The target is a bacterial JAB domain-containing protein, possibly a single domain of it. The site combines hydrophobic helix faces with neighbouring loops and several acidic side chains.

Target sequence: MKDLFDYYEGEQERCGLIIDGAIFETPNVHPDPKEGFEIDAADVVRYIDQIEGIWHTHPGASSVLSGADKAYMEMWPDVSHFIVGLEGITEYKVENGVVLDANHIPR

Starting nanobody: DVQLQESGGGLVQAGGSLRLSCAASGSLSDFYHVGWWRQAPGKEREFVARIIVGIISALADSVKGRFTISIDSAENTLALQMNRLKPEDTAVYYCFAEKYRFYWGQGTQVTVSS

Backbone model:
């Protein structure tokens, strides 16, 4: 997942999916993309059975999850979650309803 | 901008059933995610169940096989059928909807006595 660093650029959050081990960027359809992300429902439905992970970037900030990130991850308990920040990439997983730090890749 | 109203909570004995409903001020099909969270006294809010775009459901491990989530398109309501209730299911249950941001209801109390 080190290749997620290639997506850490610009002033807006970027986001996407992990499908068959590959990074797949989706347009951030959030109306305020500097402050949040949303993956288009069409992409979610199209790839639903293939999604292994969901990722997004934190422009100018760390890879620590926000309260909104935590709520989003809790809705997706069966996938890996990646946040790309200034210091590195943090992987989160949901185990027994609890969001946990699963791995960290320093920059 | 979006209003959510839960109903159907109450007091029930362990092993019993309840059906919660959530009415929305807009069409539930306009949201990406709709579902239920709950919060027991002294605990953080925890996920219970959700549906993506009216089609794809997921439930928390602690309620799988006991709870069912569904949408009634004709009534535009989200339902949570709760069977074989346990005292640890006692909580305030919140309806939620998500598209670009989270919208929450005011909650309905479910109390399961032993």
């Amino acid at each position: 997942m080190k290749d997620l660093f290639d997506y850490y650029e610009g002033e807006q959050e970027r986001c996407g999916l992990i499908i068959d081990g590959a990074i797949f960027e989706t347009p951030n359809v959030h109306p305020d993309p500097k402050e949040g992300f949303e993956i288009d429902a069409a992409d979610v439905v199209r790839y639903i059975d293939q999604i292994e992970g969901i990722w997004h970037t934190h422009p100018g900030a760390s890879s620590v999850l926000s309260g909104a990130d935590k709520a989003y991850m809790e809705m997706w308990p069966d996938v890996s979650h990646f946040i790309v920040g200034l210091e590195g990439i943090t992987e989160y997983k949901v185990e027994n309803g609890v969001v946990l730090d699963a791995n960290h890749i320093p920059r | 901008d979006v209003q959510l109203q839960e109903s159907g909570g109450g007091l029930v004995q362990a092993g019993g059933s309840l059906r919660l409903s959530c009415a929305a001020s807009g069409s539930l099909s306009d949201f990406y995610h709709v579902g239920w969270w709950r919060q027991a006294p002294g605990k953080e809010r925890e996920f219970v169940a959700r549906i993506i775009v009216g089609i794809i459901s997921a439930l928390a491990d602690s309620v799988k096989g006991r709870f069912t989530i569904s949408i009634d398109s004709a009534e535009n309501t989200l339902a949570l059928q709760m069977n074989r209730l346990k005292p640890e299911d006692t909580a305030v249950y919140y309806c939620f909807a998500e598209k670009y941001r989270f919208y929450w209801g005011q909650g309905t109390q479910v109390t399961v006595s032993s």

Numbering is sequential along each chain, not an antibody scheme. Structures and outcomes alike are computed, and nothing has been measured. Each variant makes swaps in the binder and is compared with the incumbent, the best design so far.

## Variant 1

Arg50 to Lys, in CDR2, is predicted to impair binding. Arginine lies against target Met75 and hydrogen-bonds to its backbone. The variant cannot be placed reliably, but lysine keeps the charge, so arginine's reach and flat hydrogen-bonding tip probably matter.

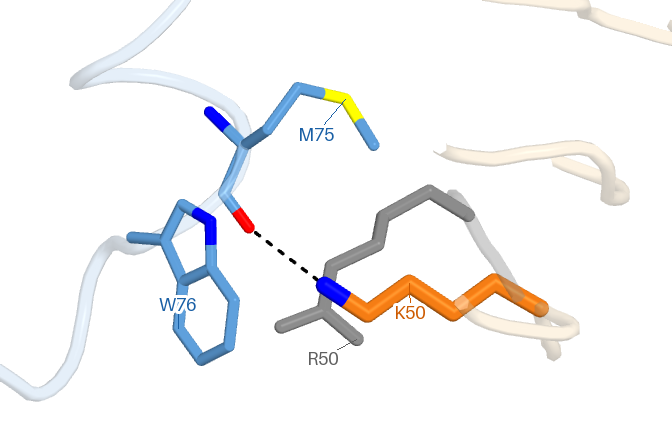
Arg50 to Lys beside target Met75 and Trp76, with the old side chain gray, the new orange and target residues blue. Here and below, any dashes link polar atoms that lie close in one sampled model; some don't hold up in repeat predictions, and the text doesn't count them.

## Variant 2

Together, Tyr32 to Arg (CDR1), Phe96 to Lys and Tyr100 to Trp (both CDR3) are predicted to impair binding greatly. The original rings meet target Glu38, Asp40 and Ala41, Met75, and the Val29–Pro31 loop, respectively. No dependable pose emerges, and blame cannot be assigned.

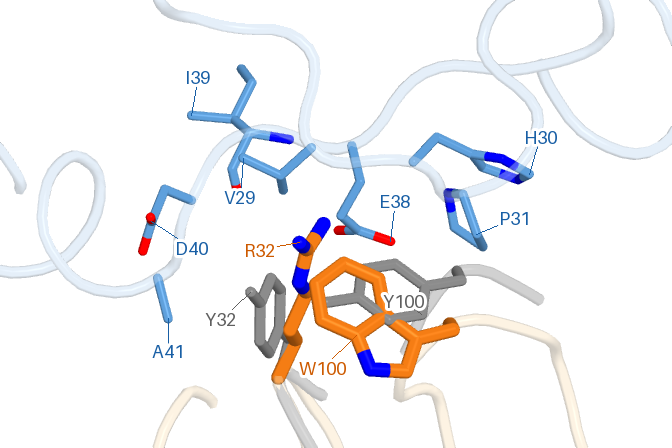
Tyr32 to Arg and Tyr100 to Trp, overlaid on the earlier pose, near target Pro31, Glu38 and Asp40.

## Variant 3

Combining Tyr32 to His, Val53 to Tyr (CDR2) and Tyr100 to Asn impairs predicted binding. Both interface tyrosines shrink, while a large ring replaces a valine that only grazes target Ala41 and Val45. The new contacts are uncertain.

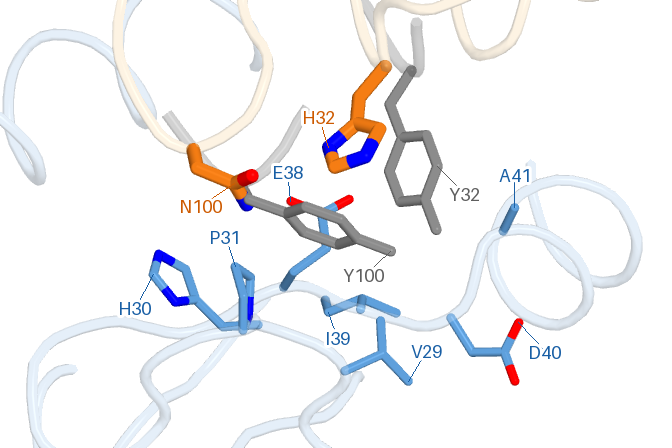
Tyr32 to His and Tyr100 to Asn near target His30, Glu38 and Asp40.

## Variant 4

With Tyr32 to Leu, Ile56 to Val (CDR2) and Phe102 to His (CDR3), binding is predicted to be strongly impaired. Ile56 meets target Ile48, and Phe102 covers target Ala71 and Met75. Reduced hydrophobic cover may contribute, though the pose is unresolved.

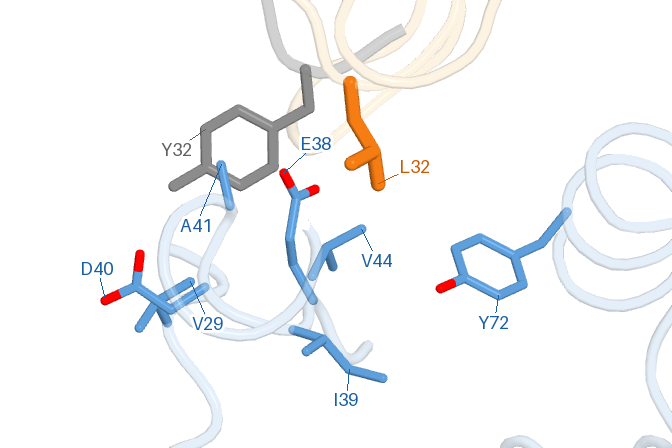
Tyr32 to Leu near target Glu38, Asp40 and Ala41.

## Variant 5

Three CDR3 swaps, Glu98 to Gly, Lys99 to Ile and Phe102 to Tyr, are predicted to impair binding. Glu98's like-charge encounter with target Glu38 goes, but so does a lysine skirting that acid, and the ring over target Met75 gains a hydroxyl. No trustworthy pose shows which matters.

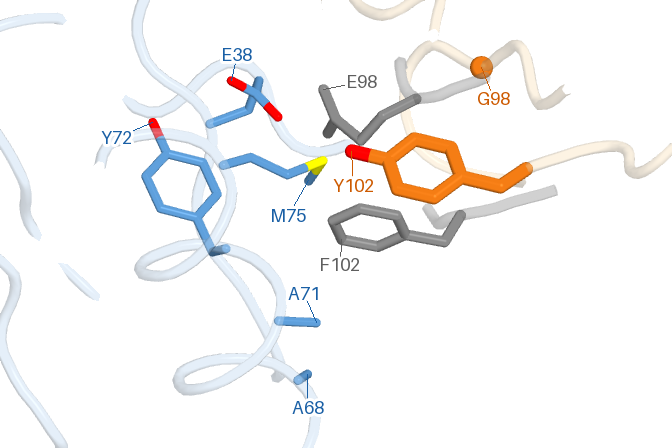
Glu98 to Gly and Phe102 to Tyr near target Glu38, Ala71 and Met75.

## Variant 6

Tyr32 to Asn is predicted to improve binding. Tyrosine rests against target Glu38, Asp40 and Ala41, whereas asparagine hydrogen-bonds to Glu38. A compact donor seems to suit this acidic edge. Elsewhere, binder Arg45 gains a salt bridge to target Glu74, and binder His33 and Glu98 reach target Tyr72 and Met75, respectively. This becomes the incumbent.

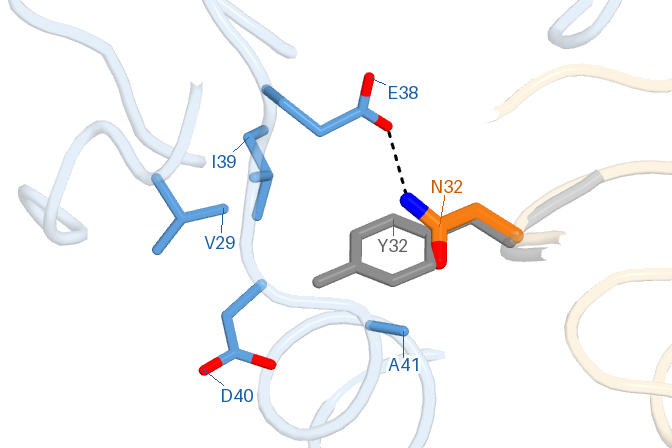
Tyr32 to Asn near target Glu38, Asp40 and Ala41.

## Variant 7

Asn32 to Lys, Lys99 to Asn and Phe102 to Leu sharply impair predicted binding. They remove the asparagine bonded to target Glu38, the lysine beside it and the ring over target Met75. The model finds no convincing arrangement.

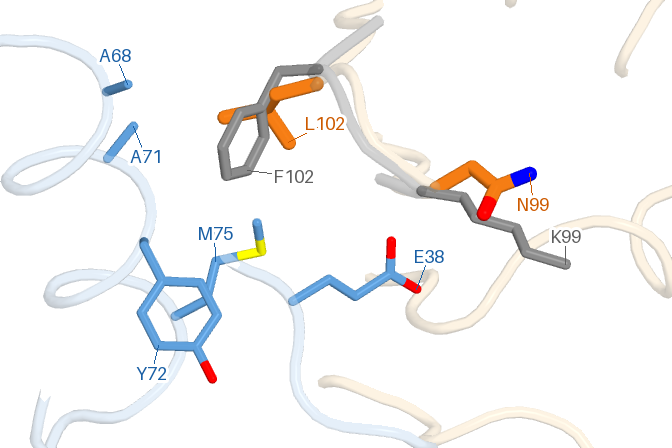
Lys99 to Asn and Phe102 to Leu near target Glu38, Ala71 and Met75.

## Variant 8

Val53 to Gly, Ala58 to Leu (CDR2) and Glu98 to Tyr are predicted to improve binding greatly. Tyr98 removes the like charge near target Glu38 and sets a ring against target Tyr72 and Met75. Gly53 only brushes target Ala41, and Leu58, where alanine had no steady contact, grazes target Ile48 and Trp76.

Binder Asn32 and Arg50 gain contact with target Ala41 and Trp76, respectively, while binder His33 and Phe47 give up some contacts. Trading repulsion for aromatic packing is a plausible reason for the gain, but no swap is isolated. All three carry forward in the new incumbent.

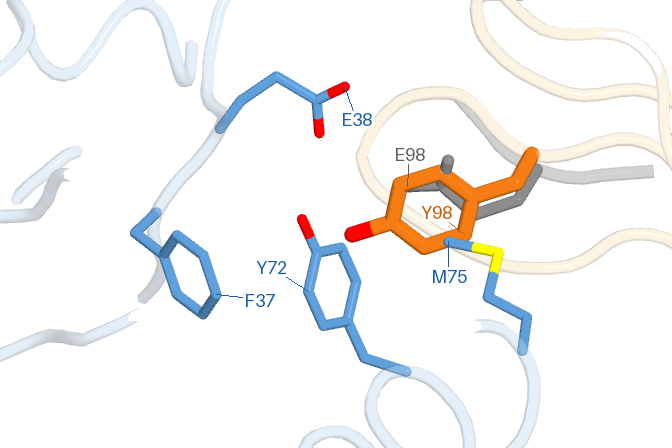
Glu98 to Tyr among target Phe37, Glu38, Tyr72 and Met75.

## Variant 9

After Asn32 to Ala, Ile56 to Val and Phe96 to Ser, predicted binding is impaired. Ala32 cannot hydrogen-bond to target Glu38, and Ser96 loses target Met75. Val56 still meets target Val45 and Ile48, making it the least obvious cause. Binder Glu44 also ends up near the like-charged target Glu74.

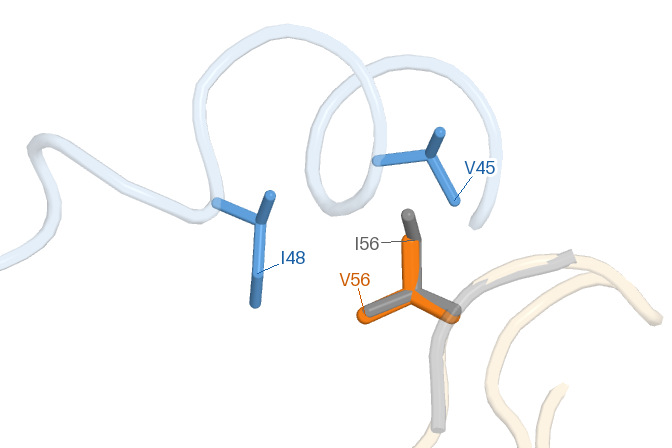
Ile56 to Val beside target Val45 and Ile48.

## Variant 10

Tyr100 to Gln is predicted to impair binding severely. Glutamine keeps the contacts with target His30, Pro31 and Glu38, including the backbone hydrogen bond to Glu38, so these do not explain the loss. Perhaps a rigid ring fits the loop more snugly.

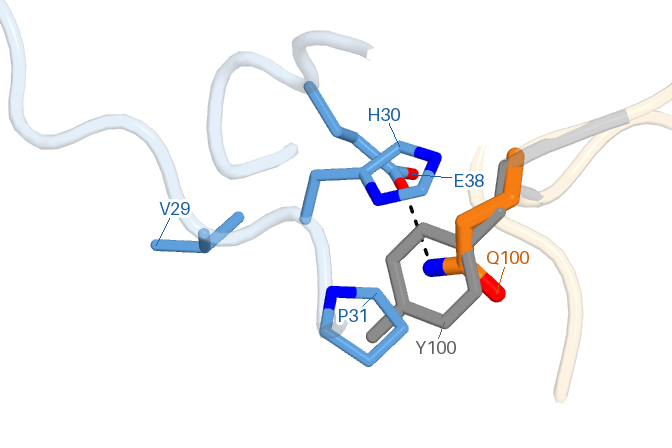
Tyr100 to Gln near target His30, Pro31 and Glu38.

## Variant 11

Ile52 to Leu, in CDR2, leaves predicted binding essentially unchanged. Isoleucine touches target Val44 and Trp76, while leucine keeps Val44 and trades Trp76 for Val45 and Ile48. This hydrophobic patch apparently accepts either shape. The incumbent keeps Ile52.

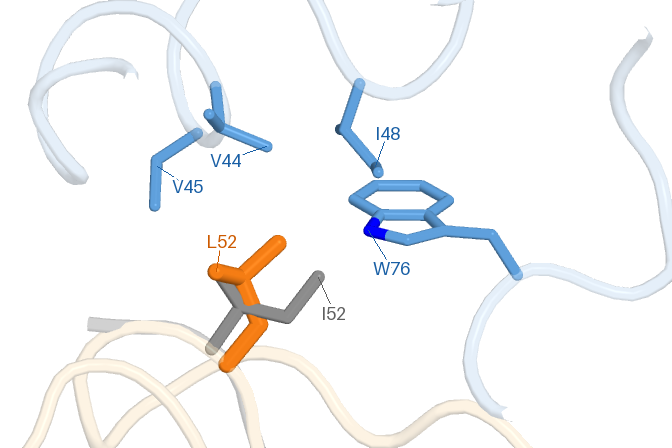
Ile52 to Leu among target Val44, Val45, Ile48 and Trp76.

## Variant 12

Asn32 to Ile, Ile52 to Phe and Tyr100 to Asn are predicted to impair binding heavily. The donor to target Glu38 and the ring beside target Pro31 both go, and bulk is added near target Val44. The resulting pose is too uncertain to interpret.

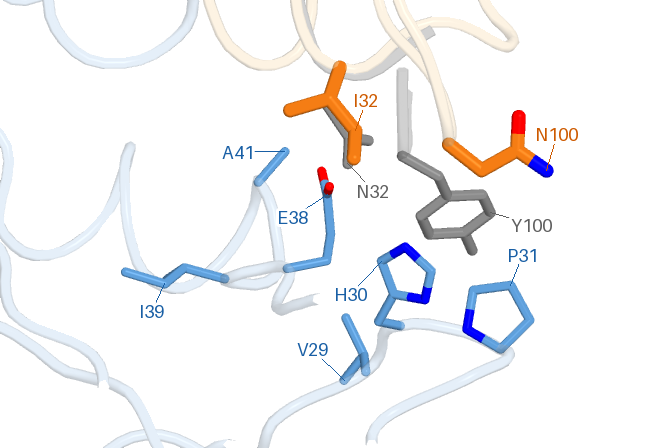
Asn32 to Ile and Tyr100 to Asn, overlaid on the earlier pose, near target Pro31, Glu38 and Ala41.

## Variant 13

On its own, Phe102 to Leu greatly impairs predicted binding. Phenylalanine spans target Ala71, Tyr72 and Met75, but leucine hardly reaches even Ala71, and binder Phe47 also loses Met75. Hydrophobicity alone seems insufficient without the ring's breadth.

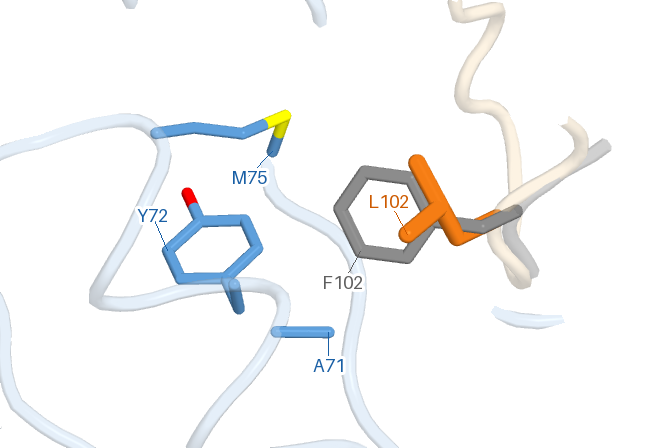
Phe102 to Leu beside target Ala71, Tyr72 and Met75.

## Variant 14

Gly53 to Tyr is predicted to impair binding substantially. Where glycine only brushes target Ala41, tyrosine lies against Ala41 and Val44 and hydrogen-bonds to Glu38 and the Ile39 backbone. However, binder Asn32 loses Ala41, Ile52 loses Val44, and Tyr100 loses its backbone bond to Glu38. The ring appears to displace its neighbours.

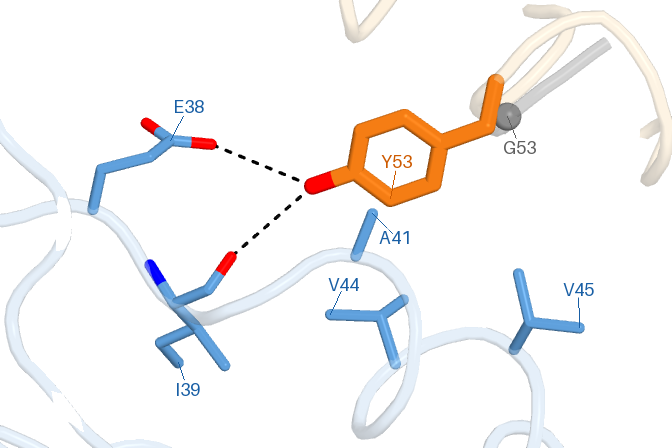
Gly53 to Tyr near target Glu38, Ile39, Ala41 and Val44.

## Variant 15

The combination of Arg50 to Gly, Gly53 to Tyr and Tyr98 to Phe strongly impairs predicted binding. Gly50 gives up target Met75 and Trp76, and with Tyr53 present, binder Asn32 and Ile52 again lose contacts. Phe98 retains target Tyr72 and Met75, so the other swaps are likelier causes.

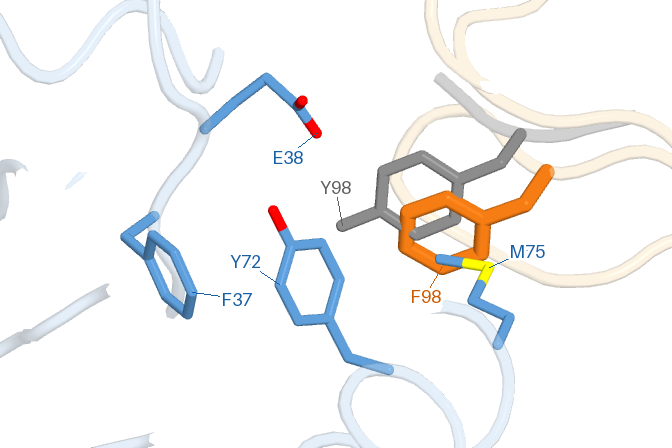
Tyr98 to Phe near target Glu38, Tyr72 and Met75.

## Variant 16

With Asn32 to Ala, Tyr98 to Leu and Tyr100 to Val, binding is predicted to be badly impaired. The donor to target Glu38 disappears, along with the rings against target Tyr72 and Pro31. No reliable placement separates these losses.

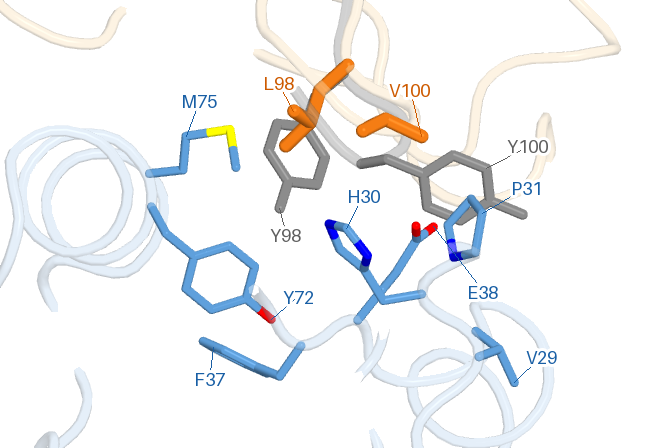
Tyr98 to Leu and Tyr100 to Val near target Pro31, Glu38, Tyr72 and Met75.

## Variant 17

Arg50 to His, Ile56 to Phe and Tyr100 to His are predicted to impair binding greatly. The histidines offer less reach toward target Met75 and Pro31, and phenylalanine may crowd target Val45 and Ile48. With the pose in doubt, this remains conjecture.

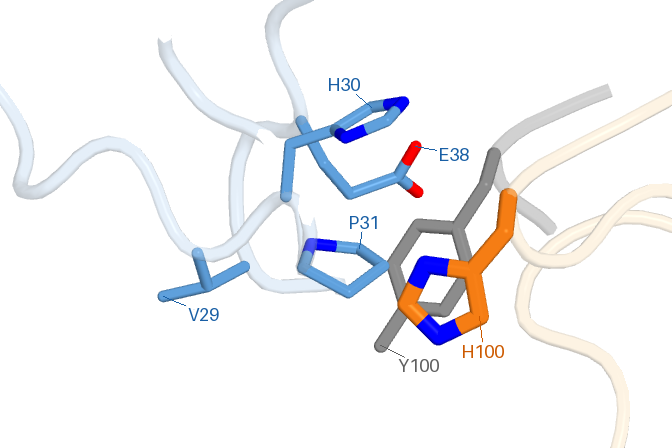
Tyr100 to His, overlaid on the earlier pose, near target His30, Pro31 and Glu38.

## What the target wants

The overall best is variant 8, carrying Tyr32 to Asn, Val53 to Gly, Ala58 to Leu and Glu98 to Tyr. Its interface is modelled with confidence, and it is predicted to improve binding greatly over the start.

Final nanobody: DVQLQESGGGLVQAGGSLRLSCAASGSLSDFNHVGWWRQAPGKEREFVARIIGGIISLLADSVKGRFTISIDSAENTLALQMNRLKPEDTAVYYCFAYKYRFYWGQGTQVTVSS

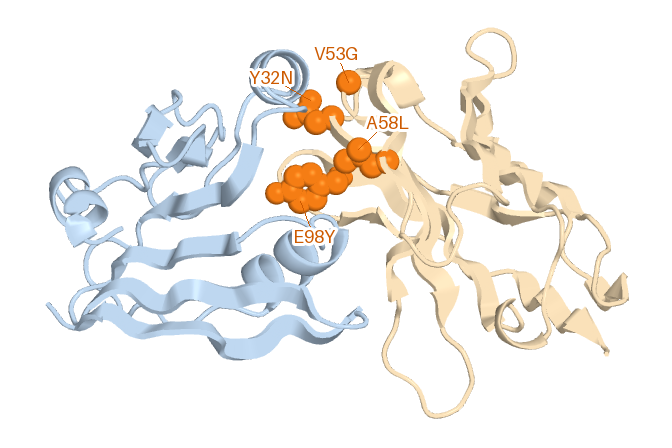
The final complex, with the target pale blue, the binder pale orange and side chains differing from the start as orange spheres.

The predictions favor surrounding target Met75 with aromatic binder residues: His33, Phe96, Tyr98, Phe102 and framework Trp37 and Phe47. Single swaps support phenylalanine at 102, arginine at 50 to bond to the Met75 backbone, and tyrosine at 100 against the target's His30–Pro31 loop.

Target Glu38 appears to prefer a small hydrogen-bond donor at binder position 32, while framework Arg45 pairs with target Glu74. The target's Val44, Val45 and Ile48 suit branched hydrophobic side chains at 52 and 56, with isoleucine or leucine serving at 52.

The predictions favor keeping position 53 small and, less certainly, avoiding an acid at 98. They argue against giving up the rings at 100 and 102, or adding bulk that gains contacts at its neighbours' expense.